# Shaping a Minibinder Against a WYL Domain Protein

An isoleucine sits on a β-strand of the target, a WYL domain-containing protein from Bacillaceae, and offers a binder a branched, nonpolar side chain to pack against. It shares the site with leucines, a methionine and polar residues such as glutamate and glutamine.

Target sequence, possibly one domain of the protein: MDGLLQRSIEENIPLEMIYLSENQELSQRKLIIKDLNDEYIIAYCLLRKQIRTFRRENILSIMPENRSKRPFLH

Starting minibinder, 79 residues: HLRRRRIRLPPRKVRAIEQLIQRVFGPRSRVRIDATYRFNNGRYQIIFYVEIGGVWRRWVLNMSAREFRLLIAVALANQ

Backbone model:
């Protein structure tokens, strides 16, 4: 995870995140990481065009935009 | 060493989680859970696919036991 977050900061790579908030809401977001520490990430949210802070422990999934496209095997 | 075993969720829970994820990705998405795993450290993983516009994308959730139980509870509450 840290390698991907660091690459997003350095290369301005959009990521997609699934996040479970403190108020028990599940969300999917597209963002670019701007900064991070052991507890939080600071990211630019592409849809809302705002900087937001997210707790790292609440991130359920995070991956590069479009990198996860795979053929589904039926 | 970190090891995982596949677990089977009851179909009702699978459908509830798929519906919750569909609401997150929007009404034009289709969601299918592929597998659920439990790791020997007590963490859980759900592998699922989301299809939008004919394109399927693979997602992996990694969760604590608490987050896993909460996900299921939220999913069932929203049926």
């Amino acid at each position: 995870m840290d390698g991907l977050l660091q690459r997003s900061i350095e290369e301005n790579i959009p990521l997609e995140m699934i996040y479970l908030s403190e108020n028990q809401e599940l969300s999917q977001r597209k963002l670019i990481i701007k900064d991070l520490n052991d507890e939080y990430i600071i990211a630019y949210c592409l849809l809302r065009k705002q900087i937001r802070t997210f707790r790292r422990e609440n991130i359920l999934s995070i991956m590069p935009e479009n990198r996860s496209k795979r053929p589904f095997l039926h | 060493h970190l090891r995982r075993r596949r677990i089977r969720l009851p179909p009702r829970k699978v459908r509830a989680i798929e519906q919750l994820i569909q609401r997150v990705f929007g009404p034009r998405s289709r969601v299918r859970i592929d597998a659920t795993y439990r790791f020997n450290n007590g963490r859980y993983q759900i592998i699922f696919y989301v299809e939008i516009g004919g394109v399927w994308r693979r997602w992996v959730l990694n969760m604590s036991a608490r987050e896993f139980r909460l996900l299921i509870a939220v999913a069932l509450a929203n049926q």

All structures here are computed models, and all binding outcomes are predictions drawn from them rather than measurements.

At the start, strand 4 of the binder makes backbone hydrogen bonds to target L60 and S61. Helix 1 rests on target I18 and L26 through Q28, while helix 2 meets target L20, Q24 and L26. Each design is made from the best sequence so far, called the parent, and compared with it. Mutations are always in the binder.

## Design 1: Y49W and W59Y

Y49W in strand 3 and W59Y in strand 4 are together predicted to weaken binding. Position 49 touches target F72 with either ring. Binder W59 spreads across target E16, I18, Q28, S61 and M63, whereas the smaller tyrosine gains a hydrogen bond to E16 but loses Q28 and S61. The reduced coverage may be responsible, although the two mutations are not separated.

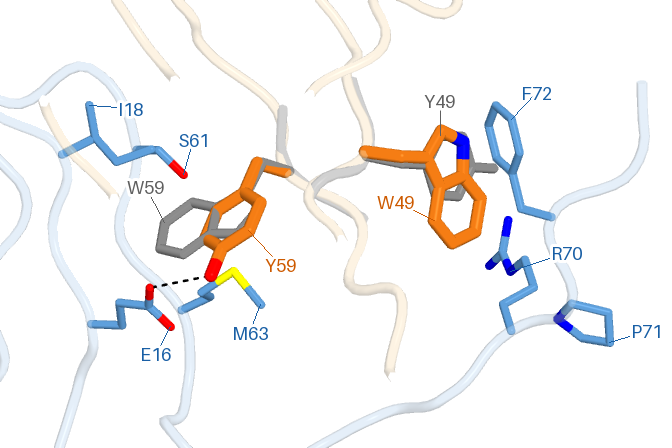
W59Y and Y49W are shown with old side chains in gray, new ones in orange, and target residues, including E16, I18, M63 and F72, in blue. The close-ups each come from a single predicted structure, whose polar contacts are dashed; the discussion ignores those that don't recur across predictions.

## Design 2: F25K

F25K, in helix 1, is expected to reduce affinity sharply. The parent's phenylalanine lies against target I18 and Q28, and the lysine variant cannot be placed reliably on the target. A likely reason is that a flexible, charged chain is a poor substitute for a flat ring over isoleucine.

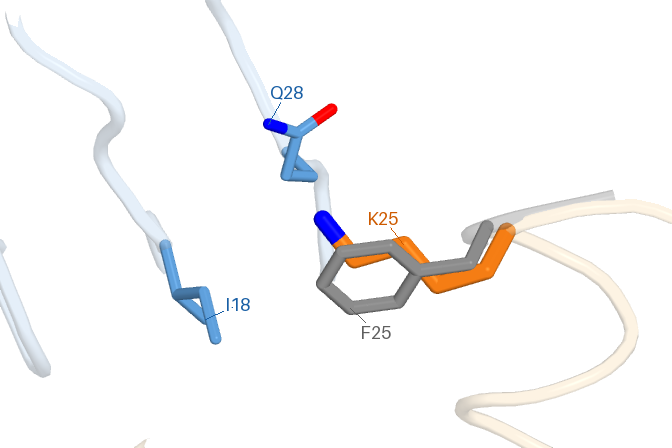
F25K is overlaid on the parent's pose beside target I18 and Q28.

## Design 3: N62V

With N62V in strand 4, the binder is predicted to bind much worse. Binder N62 forms a backbone-to-backbone hydrogen bond with target L60, and the variant has no dependable bound model. Valine could in principle make the same bond, so this contact does not explain the loss.

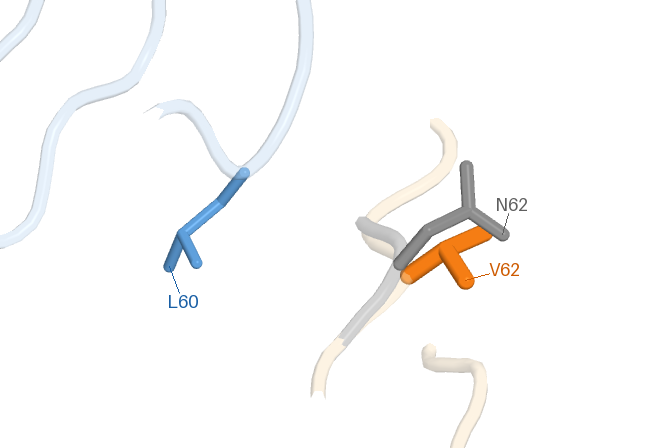
N62V is shown with target L60.

## Design 4: R57L

The strand 4 mutation R57L is expected to hurt binding badly. Binder R57 forms a salt bridge with target E16, which neutral leucine cannot do. The variant's placement is uncertain, but loss of the charge pair is a plausible cause.

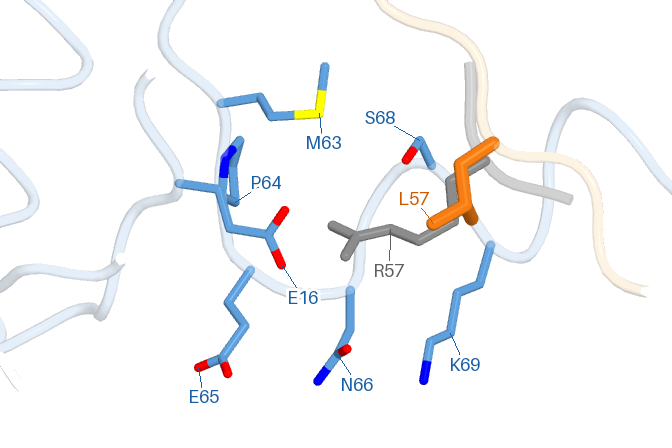
R57L appears with target E16 and residues from M63 to K69.

## Design 5: R57W and L61F

Combining R57W and L61F in strand 4 gives a large predicted drop in affinity. Tryptophan removes the charge facing target E16, and phenylalanine adds bulk where leucine meets target I18. No trustworthy complex emerges, and either change could be responsible.

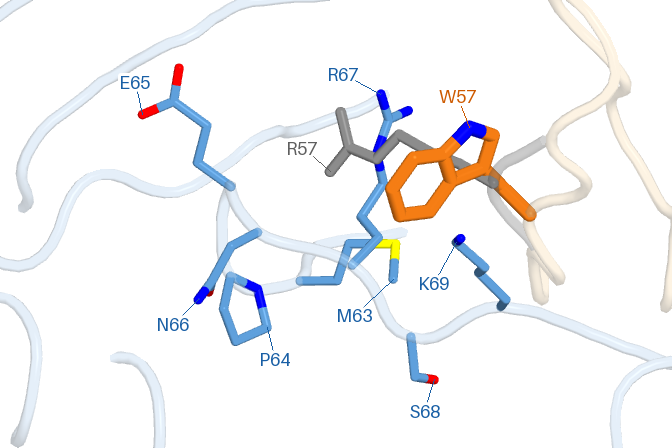
R57W is drawn beside target M63 through K69.

## Design 6: W59F and M63A

A binder carrying W59F and M63A, both in strand 4, is predicted to bind far worse. One mutation shrinks the ring lying over target I18 and its neighbors, and the other trims the side chain touching target L60 to a methyl group. Lost nonpolar contact is a reasonable inference, though there is no reliable structure to check.

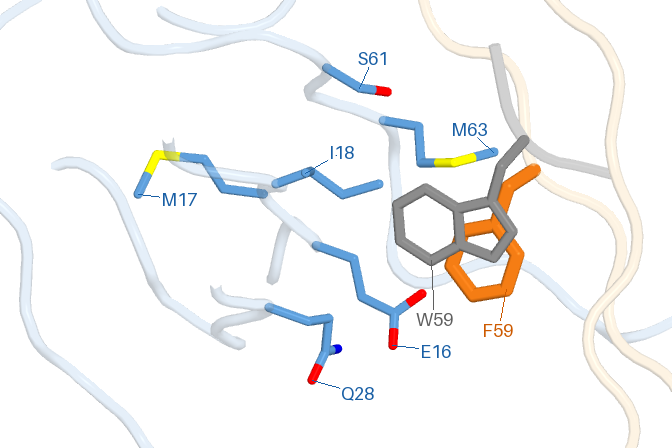
W59F is shown among target E16, I18, Q28, S61 and M63.

## Design 7: A77R

A77R, in helix 2, is expected to enhance affinity. Alanine makes no lasting contact here, but the long arginine side chain reaches target Q24 and forms a hydrogen bond. Along the same helix, binder V74 now touches target Q24 and binder E67 touches target L60. The benefit may come from both the new bond and a better-seated helix. This design becomes the parent, so A77R is carried forward.

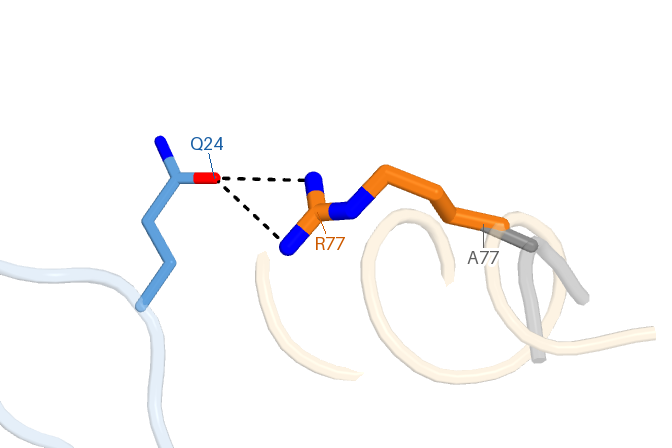
A77R is shown with target Q24.

## Design 8: F25L and L71Y

F25L in helix 1 and L71Y in helix 2 are expected to reduce affinity greatly. In the parent, binder F25 covers target I18 and Q28, and binder L71 rests on target L26. The variant's position is unresolved. Leucine may underfill the first spot or tyrosine may crowd the second, and this pair cannot distinguish the two.

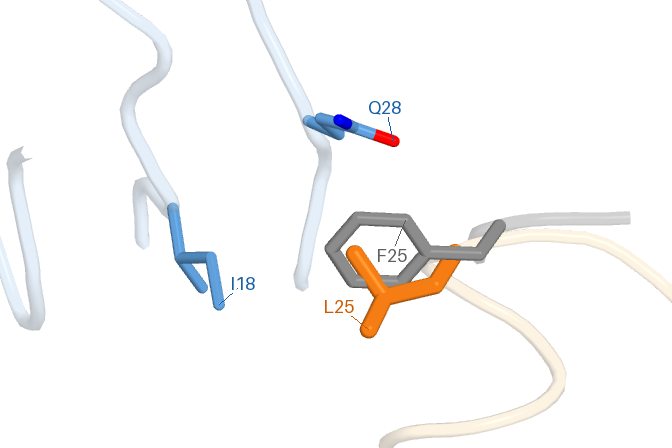
F25L appears beside target I18 and Q28.

## Design 9: F25R

Predicted binding falls steeply with F25R in helix 1. As with lysine, a positive charge replaces the ring on target I18 and Q28, and no convincing complex results. The substitutions tried here are all consistent with a preference for a large, nonpolar ring.

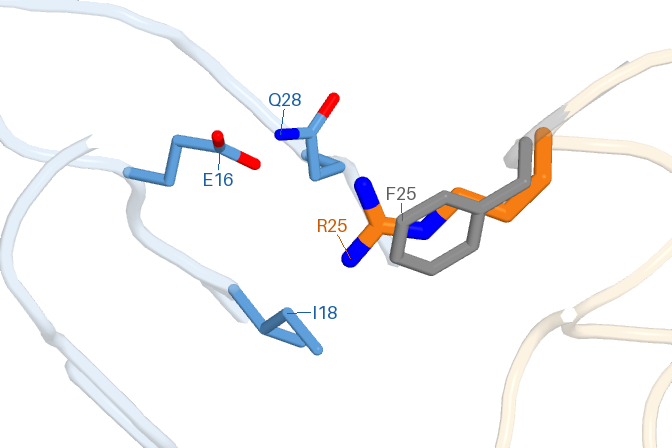
F25R is laid onto the parent's pose near target E16, I18 and Q28.

## Design 10: W59E

W59E, in strand 4, is expected to hurt binding severely. Glutamate gives up the broad ring covering target I18 and M63 and would bring a negative charge near target E16. Both effects could contribute, although the bound arrangement is too uncertain to confirm them.

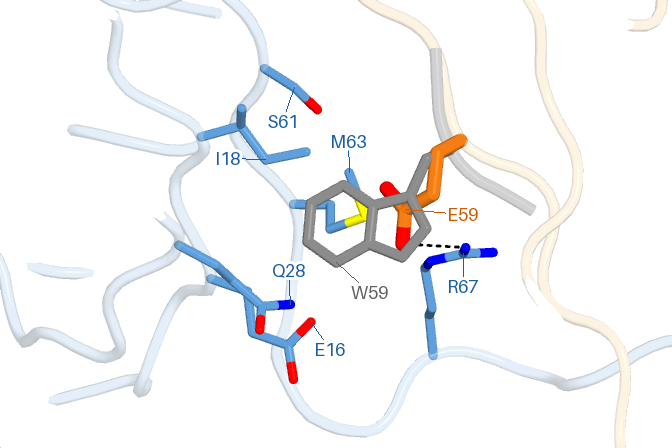
W59E is drawn with target residues including E16, I18 and M63.

## Design 11: V60S and L70N

With V60S in strand 4 and L70N in helix 2, the design is predicted to bind much worse. Serine keeps the backbone hydrogen bond that valine makes to target S61. Asparagine, however, only grazes target L20 and Q24, where leucine packs against both. This points toward L70N, but serine also favors strands less than valine does and may share the blame.

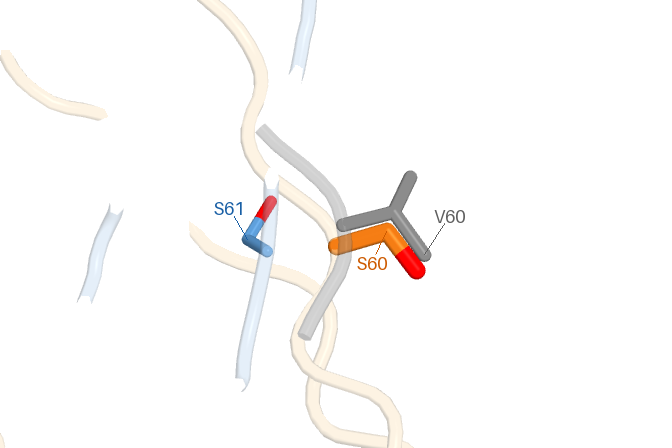
V60S is shown with target S61.

## Design 12: F48R and L61E

F48R in strand 3 and L61E in strand 4 bring a large expected loss of affinity. Both original side chains touch target I18, and binder L61 also meets target L60 in this parent. The variant cannot be docked with confidence. Burying charged groups means stripping away their water, a cost that this nonpolar patch probably cannot repay.

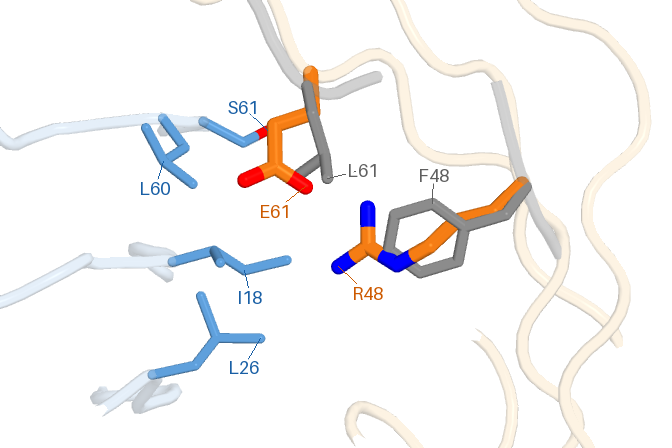
L61E and F48R are superimposed on the parent's pose with target I18, L26, L60 and S61.

## Design 13: M63V

The M63V variant, altered in strand 4, is predicted to bind far worse. Methionine and valine both contact target L60, so the contacts alone do not account for the result. Possibly the short, branched valine fits this spot less closely than flexible methionine.

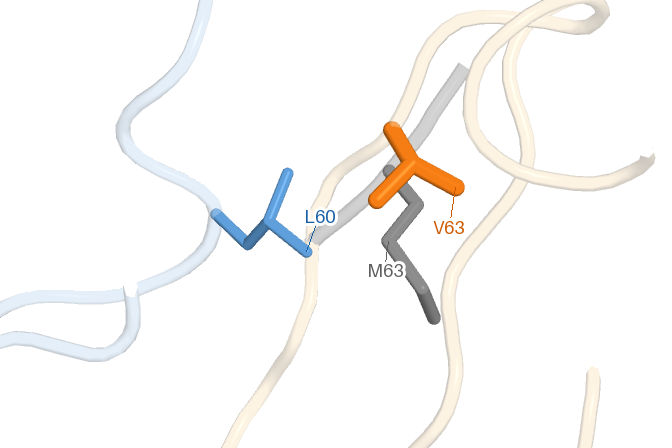
M63V appears next to target L60.

## Design 14: R57H and L61G

Together, R57H and L61G in strand 4 are expected to hurt binding greatly. In this parent, binder R57 pairs with target E16, hydrogen-bonds to the backbone of target P64 and lies against target N66 and S68. Histidine is shorter and mostly neutral, while glycine leaves no side chain for target I18 and L60. With no reliable model of the variant, both losses remain plausible causes.

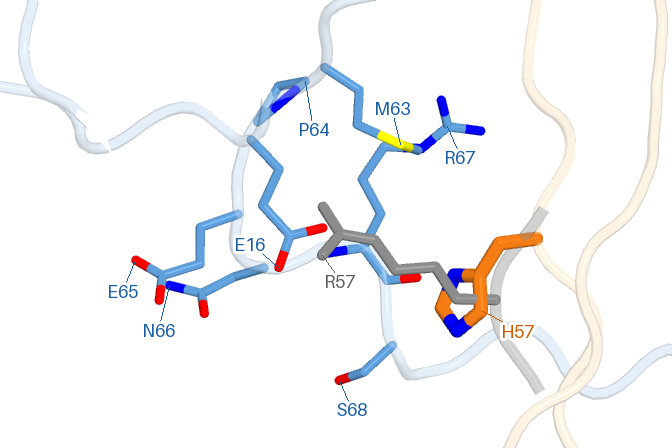
R57H is shown with target E16 and M63 through S68.

## Design 15: I52V and L70F

Affinity is predicted to fall sharply with I52V in strand 3 and L70F in helix 2. Binder I52 has no persistent contact with the target, whereas binder L70 fits against target L20 and Q24. The variant's binding geometry is unclear. A rigid ring may not fit where leucine does, though I52V could also disturb the binder's own fold.

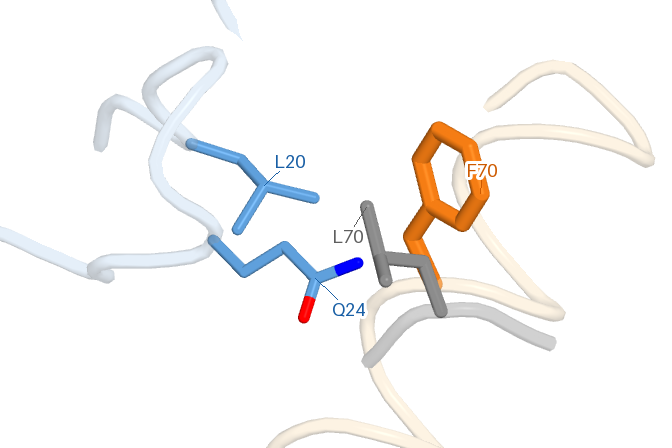
L70F is drawn with target L20 and Q24.

## Design 16: E67M and V74A

E67M and V74A, both in helix 2, are expected to enhance affinity greatly. Glutamate at position 67 touches target L60, whereas methionine lies against target L20, E57 and N58. Alanine at position 74 keeps valine's contact with target Q24.

The surrounding interface also shifts. Binder S64 gains a hydrogen bond to target E57, and binder R66 gains a salt bridge with target E22, although it nears the positive target R55. Binder F48 leaves target I18, binder W59 leaves target S61, and binder M63 leaves target L60.

Methionine plausibly suits a spot between a leucine and a glutamate better than a negative charge does, but neither mutation is tested alone. Both join A77R in the new parent.

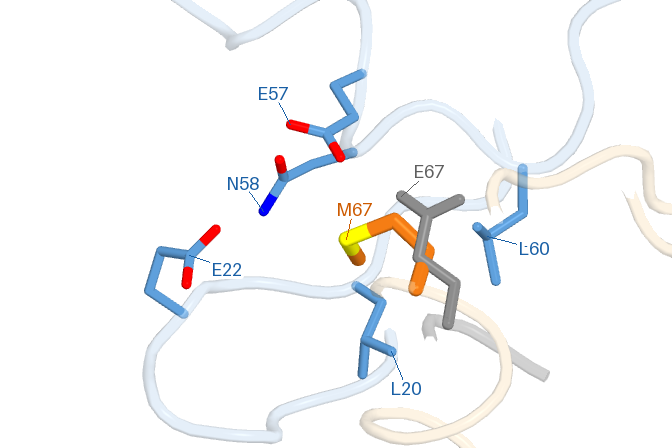
E67M is shown among target L20, E22, E57, N58 and L60.

## Design 17: R32Q

R32Q, in strand 2, leaves predicted binding essentially unchanged. Binder R32 touches target F72 in the starting model, but it has no stable contact in the present parent, and glutamine makes none either. There is apparently little to gain or lose, and the parent is kept.

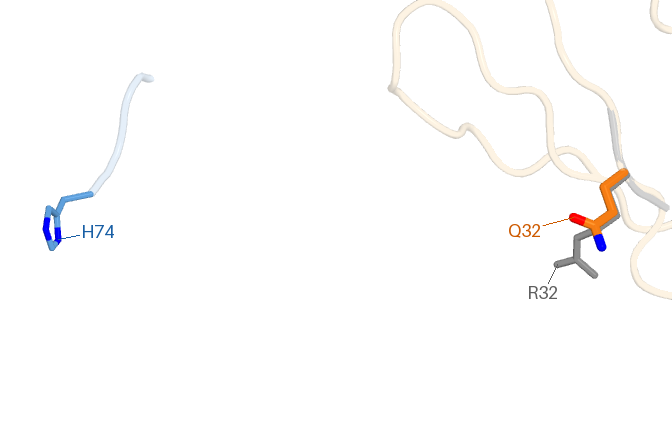
R32Q appears with target H74.

## Design 18: A74G and R77V

The helix 2 pair A74G and R77V is expected to reduce affinity. Glycine loses alanine's contact with target Q24. Arginine's hydrogen bond to Q24 gives way to backbone bonds from valine to target Q24 and L26, with packing on target E25.

Binder L76 now meets target L20 and Q24, and binder W59 regains target S61. However, binder S64 loses its bond to target E57, and binder R66 parts from target E22 and R55. The helix may have shifted or loosened, since glycine and valine both favor helices less than the residues they replace. The parent is retained.

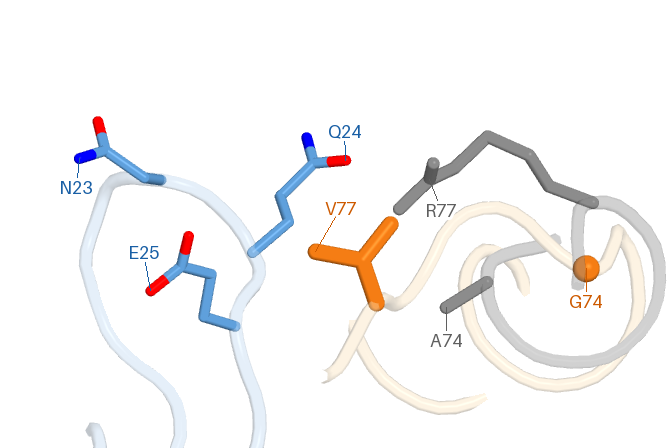
R77V and A74G are shown with target N23, Q24 and E25, with the parent laid onto the new pose.

## Design 19: A73S

With A73S in helix 2, the design is predicted to bind about as well as the parent. Alanine only brushes target Q24, while serine forms a hydrogen bond to it. That bond may simply replace bonds to water, giving little net benefit. The mutation is not carried forward.

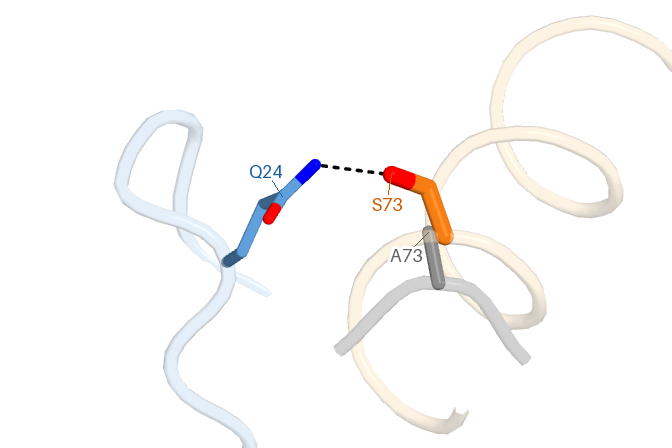
A73S is drawn beside target Q24.

## The final design

Design 16 is the best overall. It carries E67M, V74A and A77R, has a confidently modeled interface, and is predicted to bind far better than the starting binder.

Final sequence: HLRRRRIRLPPRKVRAIEQLIQRVFGPRSRVRIDATYRFNNGRYQIIFYVEIGGVWRRWVLNMSARMFRLLIAAALRNQ

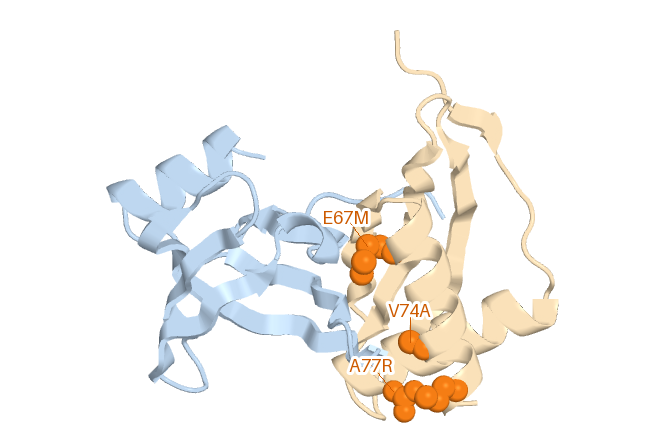
The final complex shows the target in pale blue and the binder in pale orange, with side chains that differ from the start as orange spheres.

## What this target wants from a binder

The predictions favor nonpolar cover for target I18, supplied by aromatic F25 and W59 and aliphatic L61 of the binder. Alongside it, they favor binder R57 opposite target E16. Binder V60 and N62 make backbone hydrogen bonds to target S61 and L60, and asparagine is preferred to valine at position 62 for reasons the contacts leave open.

On helix 2, the favored arrangement places nonpolar M67 and L70 against target L20, with small A74 and long, hydrogen-bonding R77 at target Q24. The evidence for M67 and A74 applies to them as a pair. Binder S64 and R66 add polar partners for target E57 and E22.

The predictions argue against putting charges over target I18, shrinking binder W59, removing the charge of binder R57 or shortening binder M63. Paired mutations also suggest caution with polar or bulky replacements for binder L70, and with residues that weaken helix 2. An added hydrogen bond does not by itself ensure better predicted binding, so new contacts are best sought while the nonpolar center stays covered.